Scientist: The target is a Nitrososphaera output domain-containing protein: MFVSLYSDTPPMESKPHRGQRRQQQAIADAILANIKEIFGWNVYDMMTRKIMENYLNNKIDIRTAIVEHPAVFERAFIGLIGPLGEKFLADVCEKVQSELDLDQSTRYSKAGDLAKYIRTASNSSSAA

The starting minibinder is: MSEEERLRELANEDFERAFRRFRDIARRSGKPEERAEQLRQFESILRQFIEEELERARREERR

In silico complex, binder last:
């Protein structure tokens, strides 16, 4: 049991803050906005419905998947559109990084990177 | 002019824009053979999504 739950204020060293969660939501929104811009509303709607049906069991929406289960969203997206999905996400994250003025030290380079990208980018913005 | 025809026209415009973006992205990385195969897979997947949605719209028109 690793629950470090104290009744007192827990240490701040590794736990995400509310500011980081809000930043993670902002990053997710920017990712979705860029996907919508590139695919257009009609194709975007088709894609997100397929992801929800086939990978998310229609239990959570796409935005929540990116924030709370980014690796699942990433696998679903790449599984849906094929290996180019990896390169597409790298392009989208590059644009999000510029749009939100995020730290250059974290980049999406390959499949598997999305969760780390979101965590690191939100931590860097919170520090600034 | 049916709703299916309009939806097809809008979806095709969206597809062409997305395909151009993916082509540009693919050119920045990977071997040429891998790029061509990835683009074919993307095109096939996306065209199938569009046809499935149009089939749903056609069924709704028939009721």
């Amino acid at each position: 049991m690793f629950v470090s739950l104290y009744s007192d204020t827990p240490p701040m060293e590794s736990k995400p803050h509310r500011g980081q969660r809000r930043q993670q939501q902002a990053i997710a929104d920017a990712i979705l906005a860029n996907i919508k811009e590139i695919f257009g509303w009609n194709v975007y709607d088709m894609m997100t419905r397929k992801i929800m049906e086939n990978y998310l069991n229609n239990k959570i929406d796409i935005r929540t998947a990116i924030v709370e289960h980014p690796a699942v969203f990433e696998r679903a997206f790449i599984g849906l559109i094929g290996p180019l999905g990896e390169k597409f996400l790298a392009d989208v994250c590059e644009k999000v990084q510029s749009e939100l003025d995020l730290d250059q030290s974290t980049r999406y380079s390959k499949a598997g990177d999305l969760a780390k990208y979101i965590r690191t980018a939100s931590n860097s913005s919170s520090a600034a | 002019m049916s709703e299916e025809e309009r939806l097809r026209e809008l979806a095709n415009e969206d597809f062409e824009r997305a395909f151009r973006r993916f082509r540009d992205i693919a050119r920045r990385s990977g071997k040429p053979e891998e790029r061509a195969e990835q683009l074919r897979q993307f095109e096939s997947i996306l065209r199938q999504f569009i046809e499935e949605e149009l089939e749903r719209a056609r069924r709704e028109e028939r009721r």

Where do they meet?

Colleague: Two binder helices cover a mostly helical site. The target offers hydrophobic Phe39, Val43, Met46, Ile81, Leu84 and Phe88, with Asn42, Arg49, Lys50 and Asp91 around them. Structures and binding effects alike are computed estimates, untested by experiment. Each mutant is compared with the template, the best binder so far.

Scientist: Is the mutant with arginine 21 to leucine and glutamate 52 to glycine a stronger or weaker binder?

Colleague: Weaker, by prediction. The template's Arg21, on the first helix, and Glu52, on the second, form salt bridges with target Asp91 and Lys50. Both charges go, and glycine can loosen a helix, but the mutant has no reliable placement, so the cause is uncertain.

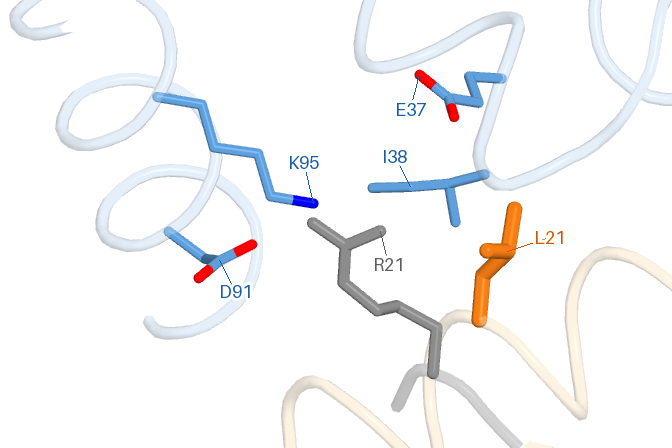
Arginine 21 to leucine near target Ile38, Asp91 and Lys95, with the old side chain gray, the new orange and target residues blue. Throughout, dashed lines are the polar contacts of just the one model drawn; the text goes by what most predictions agree on, which may be fewer bonds.

Scientist: True or false: phenylalanine 49 to arginine with glutamate 52 to arginine would favor binding.

Colleague: False; it is predicted to disfavor binding. Phe49, on the second helix, rests against target Met46, Met47 and Lys50. The new arrangement is uncertain, but added positive charges near target Lys50 could be repelled.

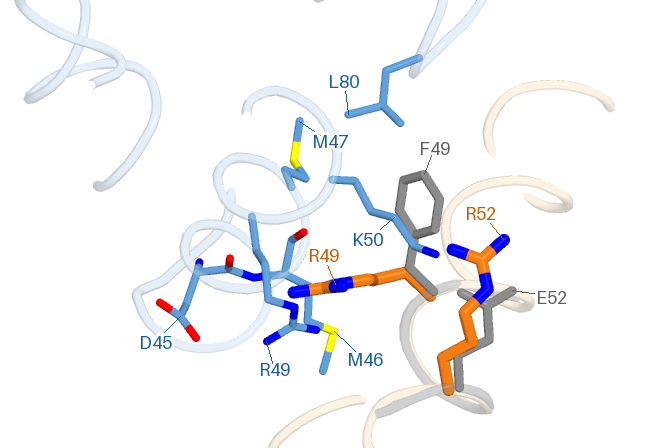
Arginines 49 and 52, overlaid on the template's pose, near target Met46, Arg49 and Lys50.

Scientist: Would alanine 18 to glutamine with arginine 28 to glycine make a stronger or weaker candidate?

Colleague: Weaker, the predictions suggest. On the first helix, Ala18 touches target Phe39 and Arg28 pairs with target Asp91. No dependable complex emerges; crowding at 18 or a more flexible helix might contribute.

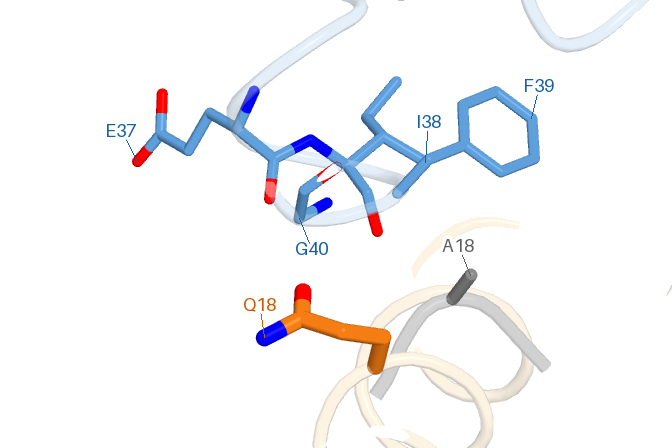
Alanine 18 to glutamine near target Ile38 and Phe39.

Scientist: Would alanine 18 to glutamate with glutamine 38 to asparagine strengthen the grip?

Colleague: No, the predicted grip weakens. Gln38, on the second helix, lies against target Pro83 and Leu84. The mutant's contacts are unresolved, though a charge beside target Phe39 is plausibly costly.

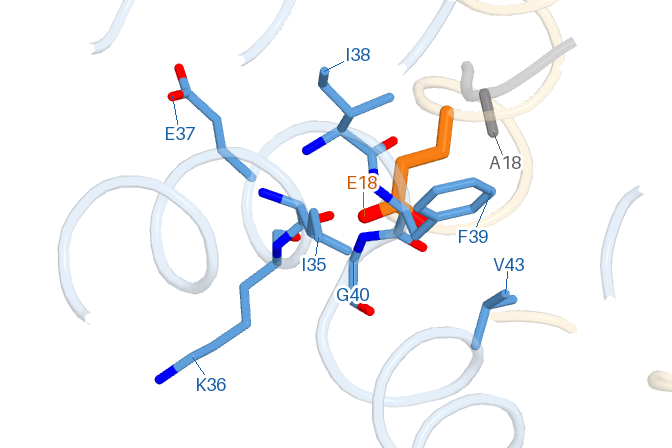
Alanine 18 to glutamate, overlaid on the template's pose, near target Ile38, Phe39 and Gly40.

Scientist: Is binding lower or higher after glutamine 38 to alanine?

Colleague: Essentially the same, as modeled. Ala38 keeps target Leu84 but gives up Pro83, which binder Gln41 picks up, perhaps compensating. The starting design remains the template.

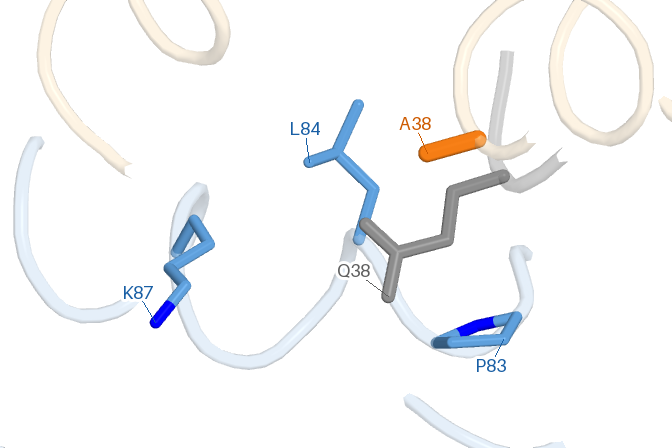
Glutamine 38 to alanine near target Pro83 and Leu84.

Scientist: Does phenylalanine 49 to leucine outperform the template?

Colleague: Yes, by a wide predicted margin. Leu49 meets the same target residues, Met46, Met47 and Lys50, while binder Leu7 gains contact with Met46. The smaller hydrophobic side chain probably lets the helices settle better. This becomes the template.

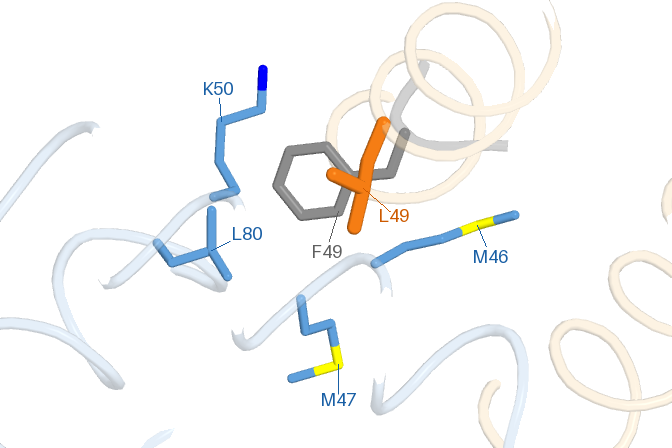
Phenylalanine 49 to leucine near target Met46, Met47 and Lys50.

Scientist: Is arginine 21 to leucine with arginine 28 to tryptophan stronger or weaker?

Colleague: Far weaker in the predictions. Arg21 lies against target Ile38 and pairs with Asp91, which Arg28 now only grazes. Two hydrophobic replacements may suit that charged edge poorly, but without a trustworthy pose neither can be singled out.

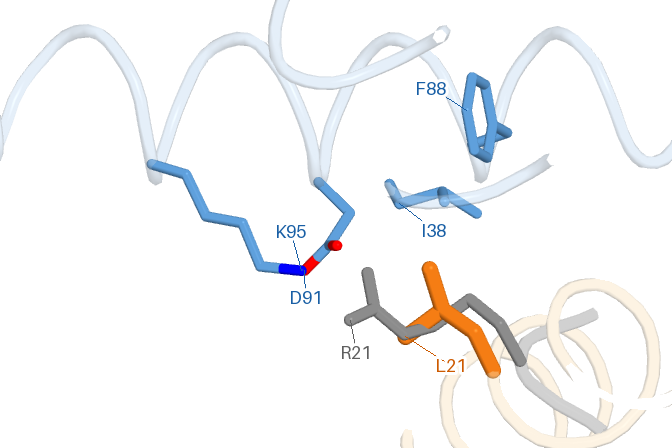
Arginine 21 to leucine near target Ile38, Asp91 and Lys95.

Scientist: True or false: alanine 18 to leucine with leucine 39 to methionine would favor binding.

Colleague: False; predicted binding falls. Leu18 reaches target Ile38 and Val43 as well as Phe39, and Met39, on the second helix, keeps target Leu84. Yet binder Arg21 loses its salt bridge, and binder Leu7 and Asp14 lose contacts. Extra bulk may shift the first helix.

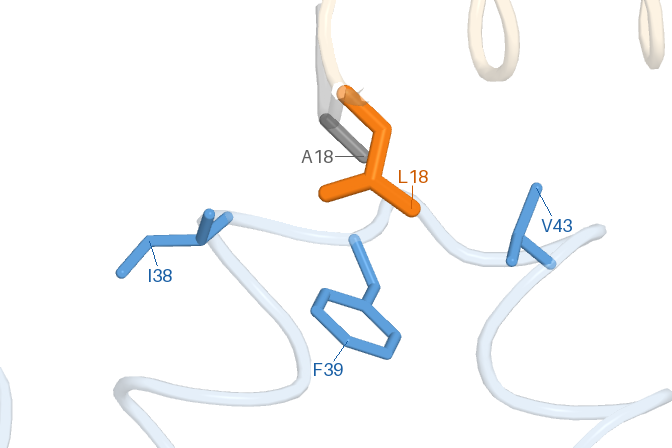
Alanine 18 to leucine near target Ile38, Phe39 and Val43.

Scientist: Would phenylalanine 15 to serine with arginine 28 to tyrosine make a stronger or weaker candidate?

Colleague: Neither; it is predicted to be equivalent. Position 15, on the first helix, just brushes target Val43 either way, and Tyr28 finds no lasting partner. Both seem peripheral, and the template stays.

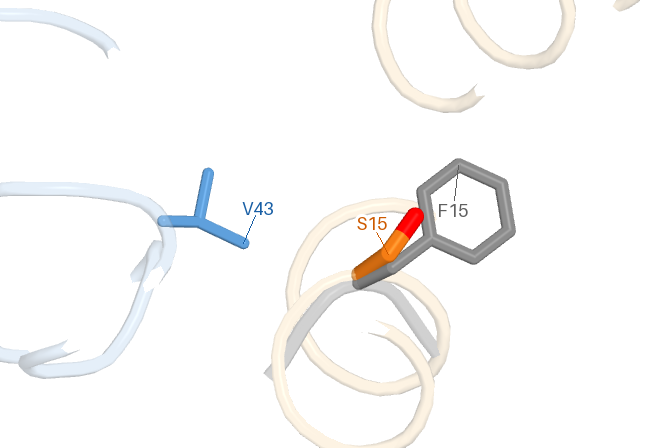
Phenylalanine 15 to serine near target Val43.

Scientist: Would phenylalanine 15 to tryptophan strengthen the grip?

Colleague: No, it is expected to weaken it. The larger ring still only skims target Val43, so the contacts don't explain the loss.

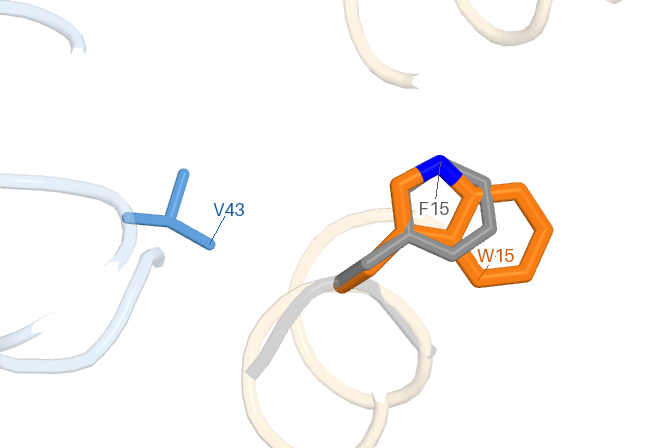
Phenylalanine 15 to tryptophan near target Val43.

Scientist: Is binding lower or higher after leucine 7 to isoleucine?

Colleague: Lower, as computed. Leu7, early in the first helix, touches target Met46, while Ile7 makes no consistent contact. Branching nearer the backbone may limit its reach.

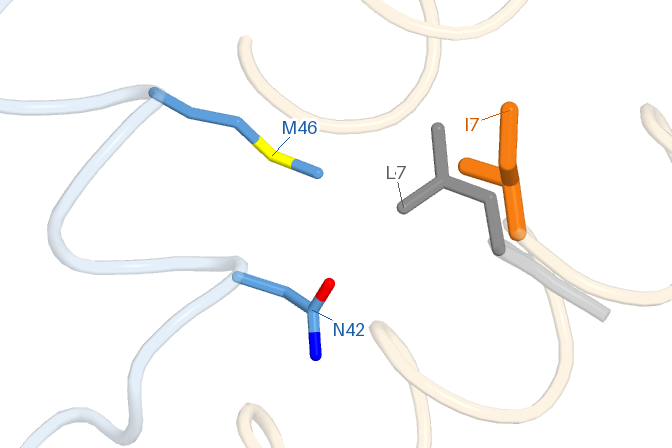
Leucine 7 to isoleucine near target Asn42 and Met46.

Scientist: Does leucine 10 to alanine with aspartate 14 to glutamate outperform the template?

Colleague: Yes, it is predicted to, and both mutations carry forward. On the first helix, position 10 stays marginal beside target Asn42. Glu14 keeps the hydrogen bonds to target Asn42 and the backbone of Asn42 and Val43, while its packing shifts from Phe39 and Val43 toward Asn42. Binder Glu53 also gains a salt bridge with target Lys50. Longer reach at 14 may help, though the mutations aren't separated.

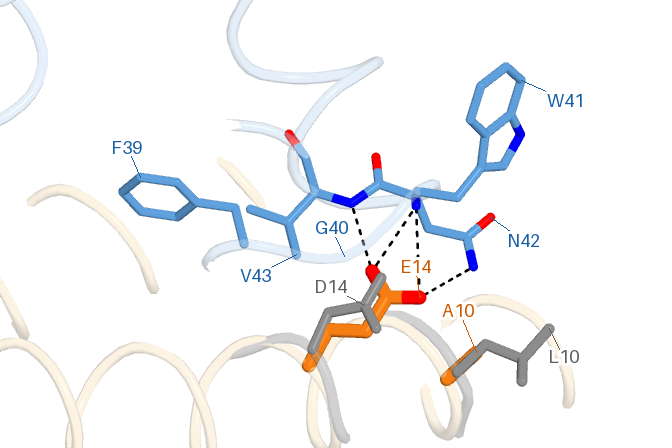
Aspartate 14 to glutamate and leucine 10 to alanine near target Gly40, Asn42 and Val43.

Scientist: Is glutamine 38 to histidine with glutamate 53 to aspartate stronger or weaker?

Colleague: About on par, by prediction, so the template holds. His38 retains target Pro83 and Leu84. Asp53, on the second helix, keeps target Met46 and the Arg49 salt bridge; the lost Lys50 bridge seems dispensable here.

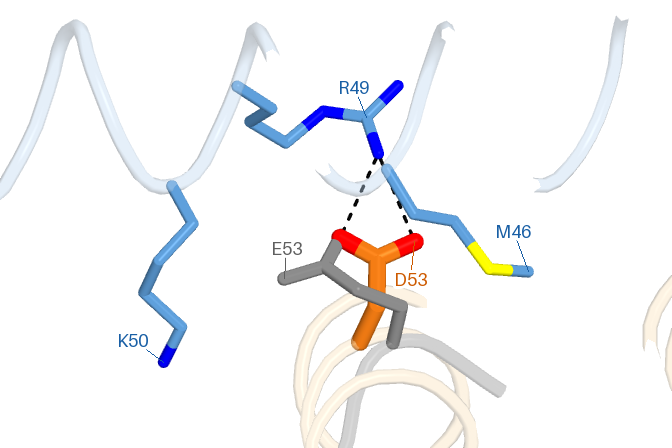
Glutamate 53 to aspartate near target Met46, Arg49 and Lys50.

Scientist: True or false: alanine 11 to methionine would favor binding.

Colleague: True, in the models. Ala11, on the first helix, hardly reaches target Val43 and Met46, whereas Met11 nestles against both and Asn42. Its flexible, nonpolar chain apparently fills spare room, although binder Leu7 loses Met46. This is the new template.

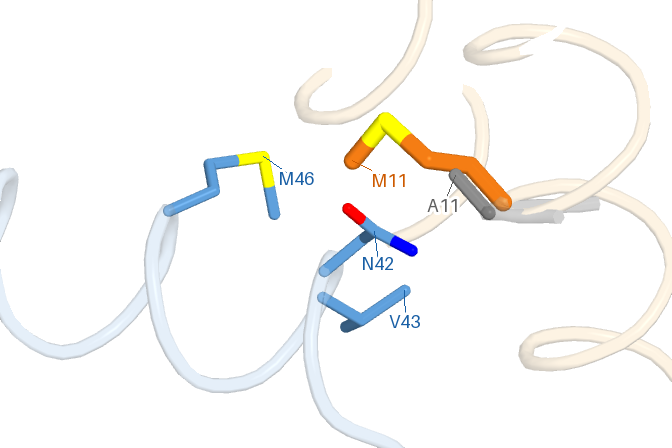
Alanine 11 to methionine near target Asn42, Val43 and Met46.

Scientist: Would methionine 11 to arginine with arginine 47 to lysine make a stronger or weaker candidate?

Colleague: Much weaker, the predictions indicate, with no credible pose. Arg47, on the second helix, has no regular target partner, so suspicion falls on putting a charge where Met11 covers target Val43 and Met46, though that remains an inference.

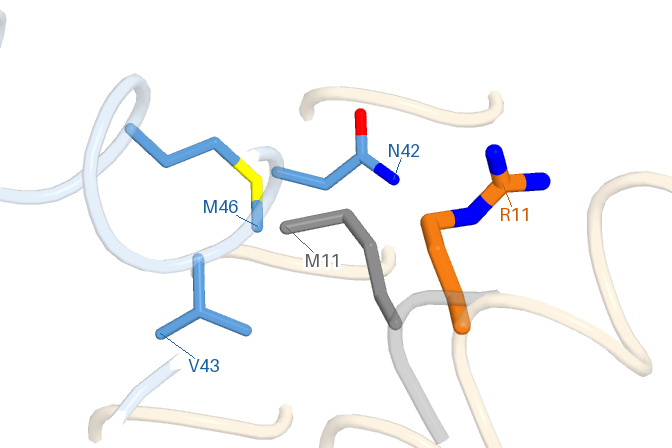
Methionine 11 to arginine near target Asn42, Val43 and Met46.

Scientist: Would glutamate 14 to aspartate with glutamate 53 to aspartate strengthen the grip?

Colleague: No, the modeled grip weakens. Asp53 keeps its partners and Asp14 its hydrogen bonds, but packing at 14 moves from target Asn42 to Phe39. Binder Leu7 loses Asn42, and binder Arg28 loses a salt bridge with target Glu94. Asp53 was tolerated in another pairing, which tentatively points to position 14.

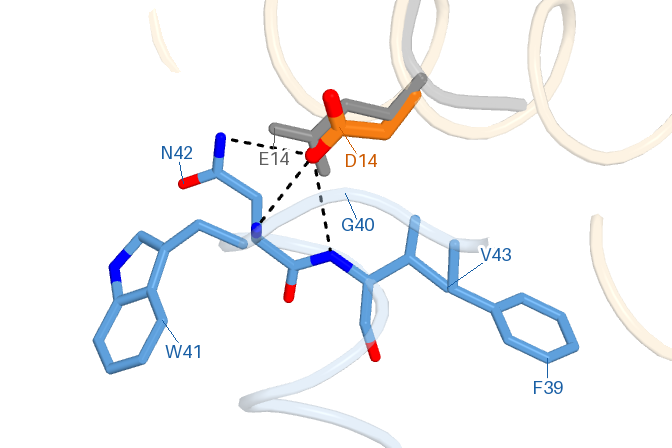
Glutamate 14 to aspartate near target Phe39, Asn42 and Val43.

Scientist: Is binding lower or higher after arginine 21 to valine with isoleucine 45 to alanine?

Colleague: Higher, as predicted, and both are kept. In this template Arg21 has no salt bridge and sits near the like-charged target Lys95. Val21 removes that charge and still touches target Ile38. Ala45, on the second helix, keeps target Ile81, while binder Gln38 and Gln41 gain target Pro83. Less repulsion or closer seating could explain it. Leu21 also removed the charge, but with different companion mutations and templates, so valine alone can't take the credit.

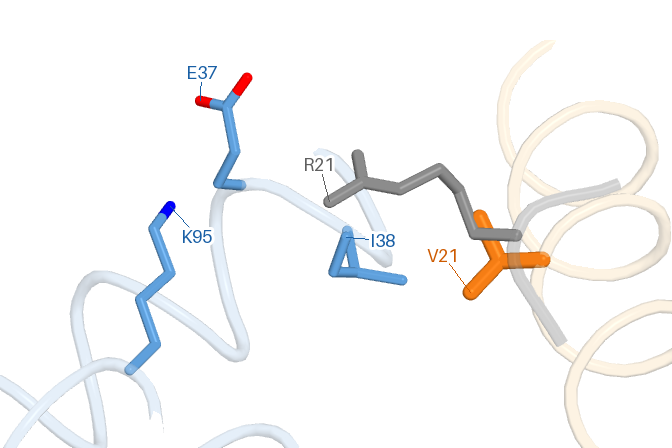
Arginine 21 to valine near target Ile38 and Lys95.

Scientist: Which design is best overall?

Colleague: That last mutant, predicted to bind far better than the start, with a confidently modeled interface. It carries Ala10, Met11, Glu14, Val21, Ala45 and Leu49: MSEEERLREAMNEEFERAFRVFRDIARRSGKPEERAEQLRQFESALRQLIEEELERARREERR

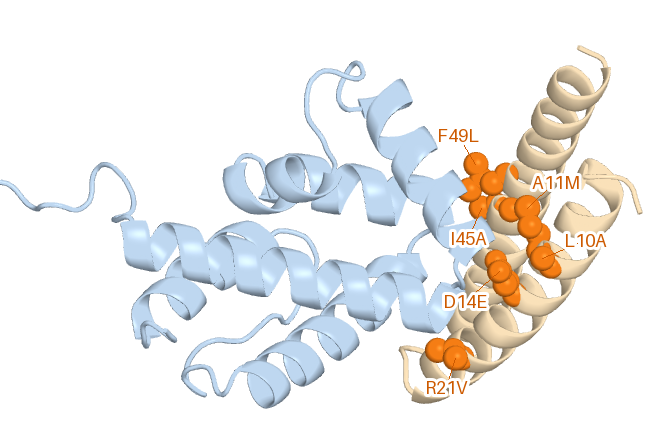
The final complex, with the target pale blue, the binder pale orange and side chains that differ from the start as orange spheres.

Scientist: What does this target want from a binder?

Colleague: The predictions favor well-fitted hydrophobic side chains, most clearly leucine at 49 and methionine at 11, flanking target Met46. Binder Phe22, Ile25, Phe42 and Leu46, never varied, cover the patch around target Phe39, Ile81 and Phe88. Changes made in pairs support glutamate at 14, hydrogen-bonding to target Asn42 and the nearby backbone, and compact residues at 18, 21 and 45. Acids at 52 and 53 complement target Lys50 and Arg49, while 38 tolerates some variety. The models argue against isoleucine at 7 and tryptophan at 15 and, less directly, against arginine at 11 or 49, larger residues at 18, and glycine within the helices.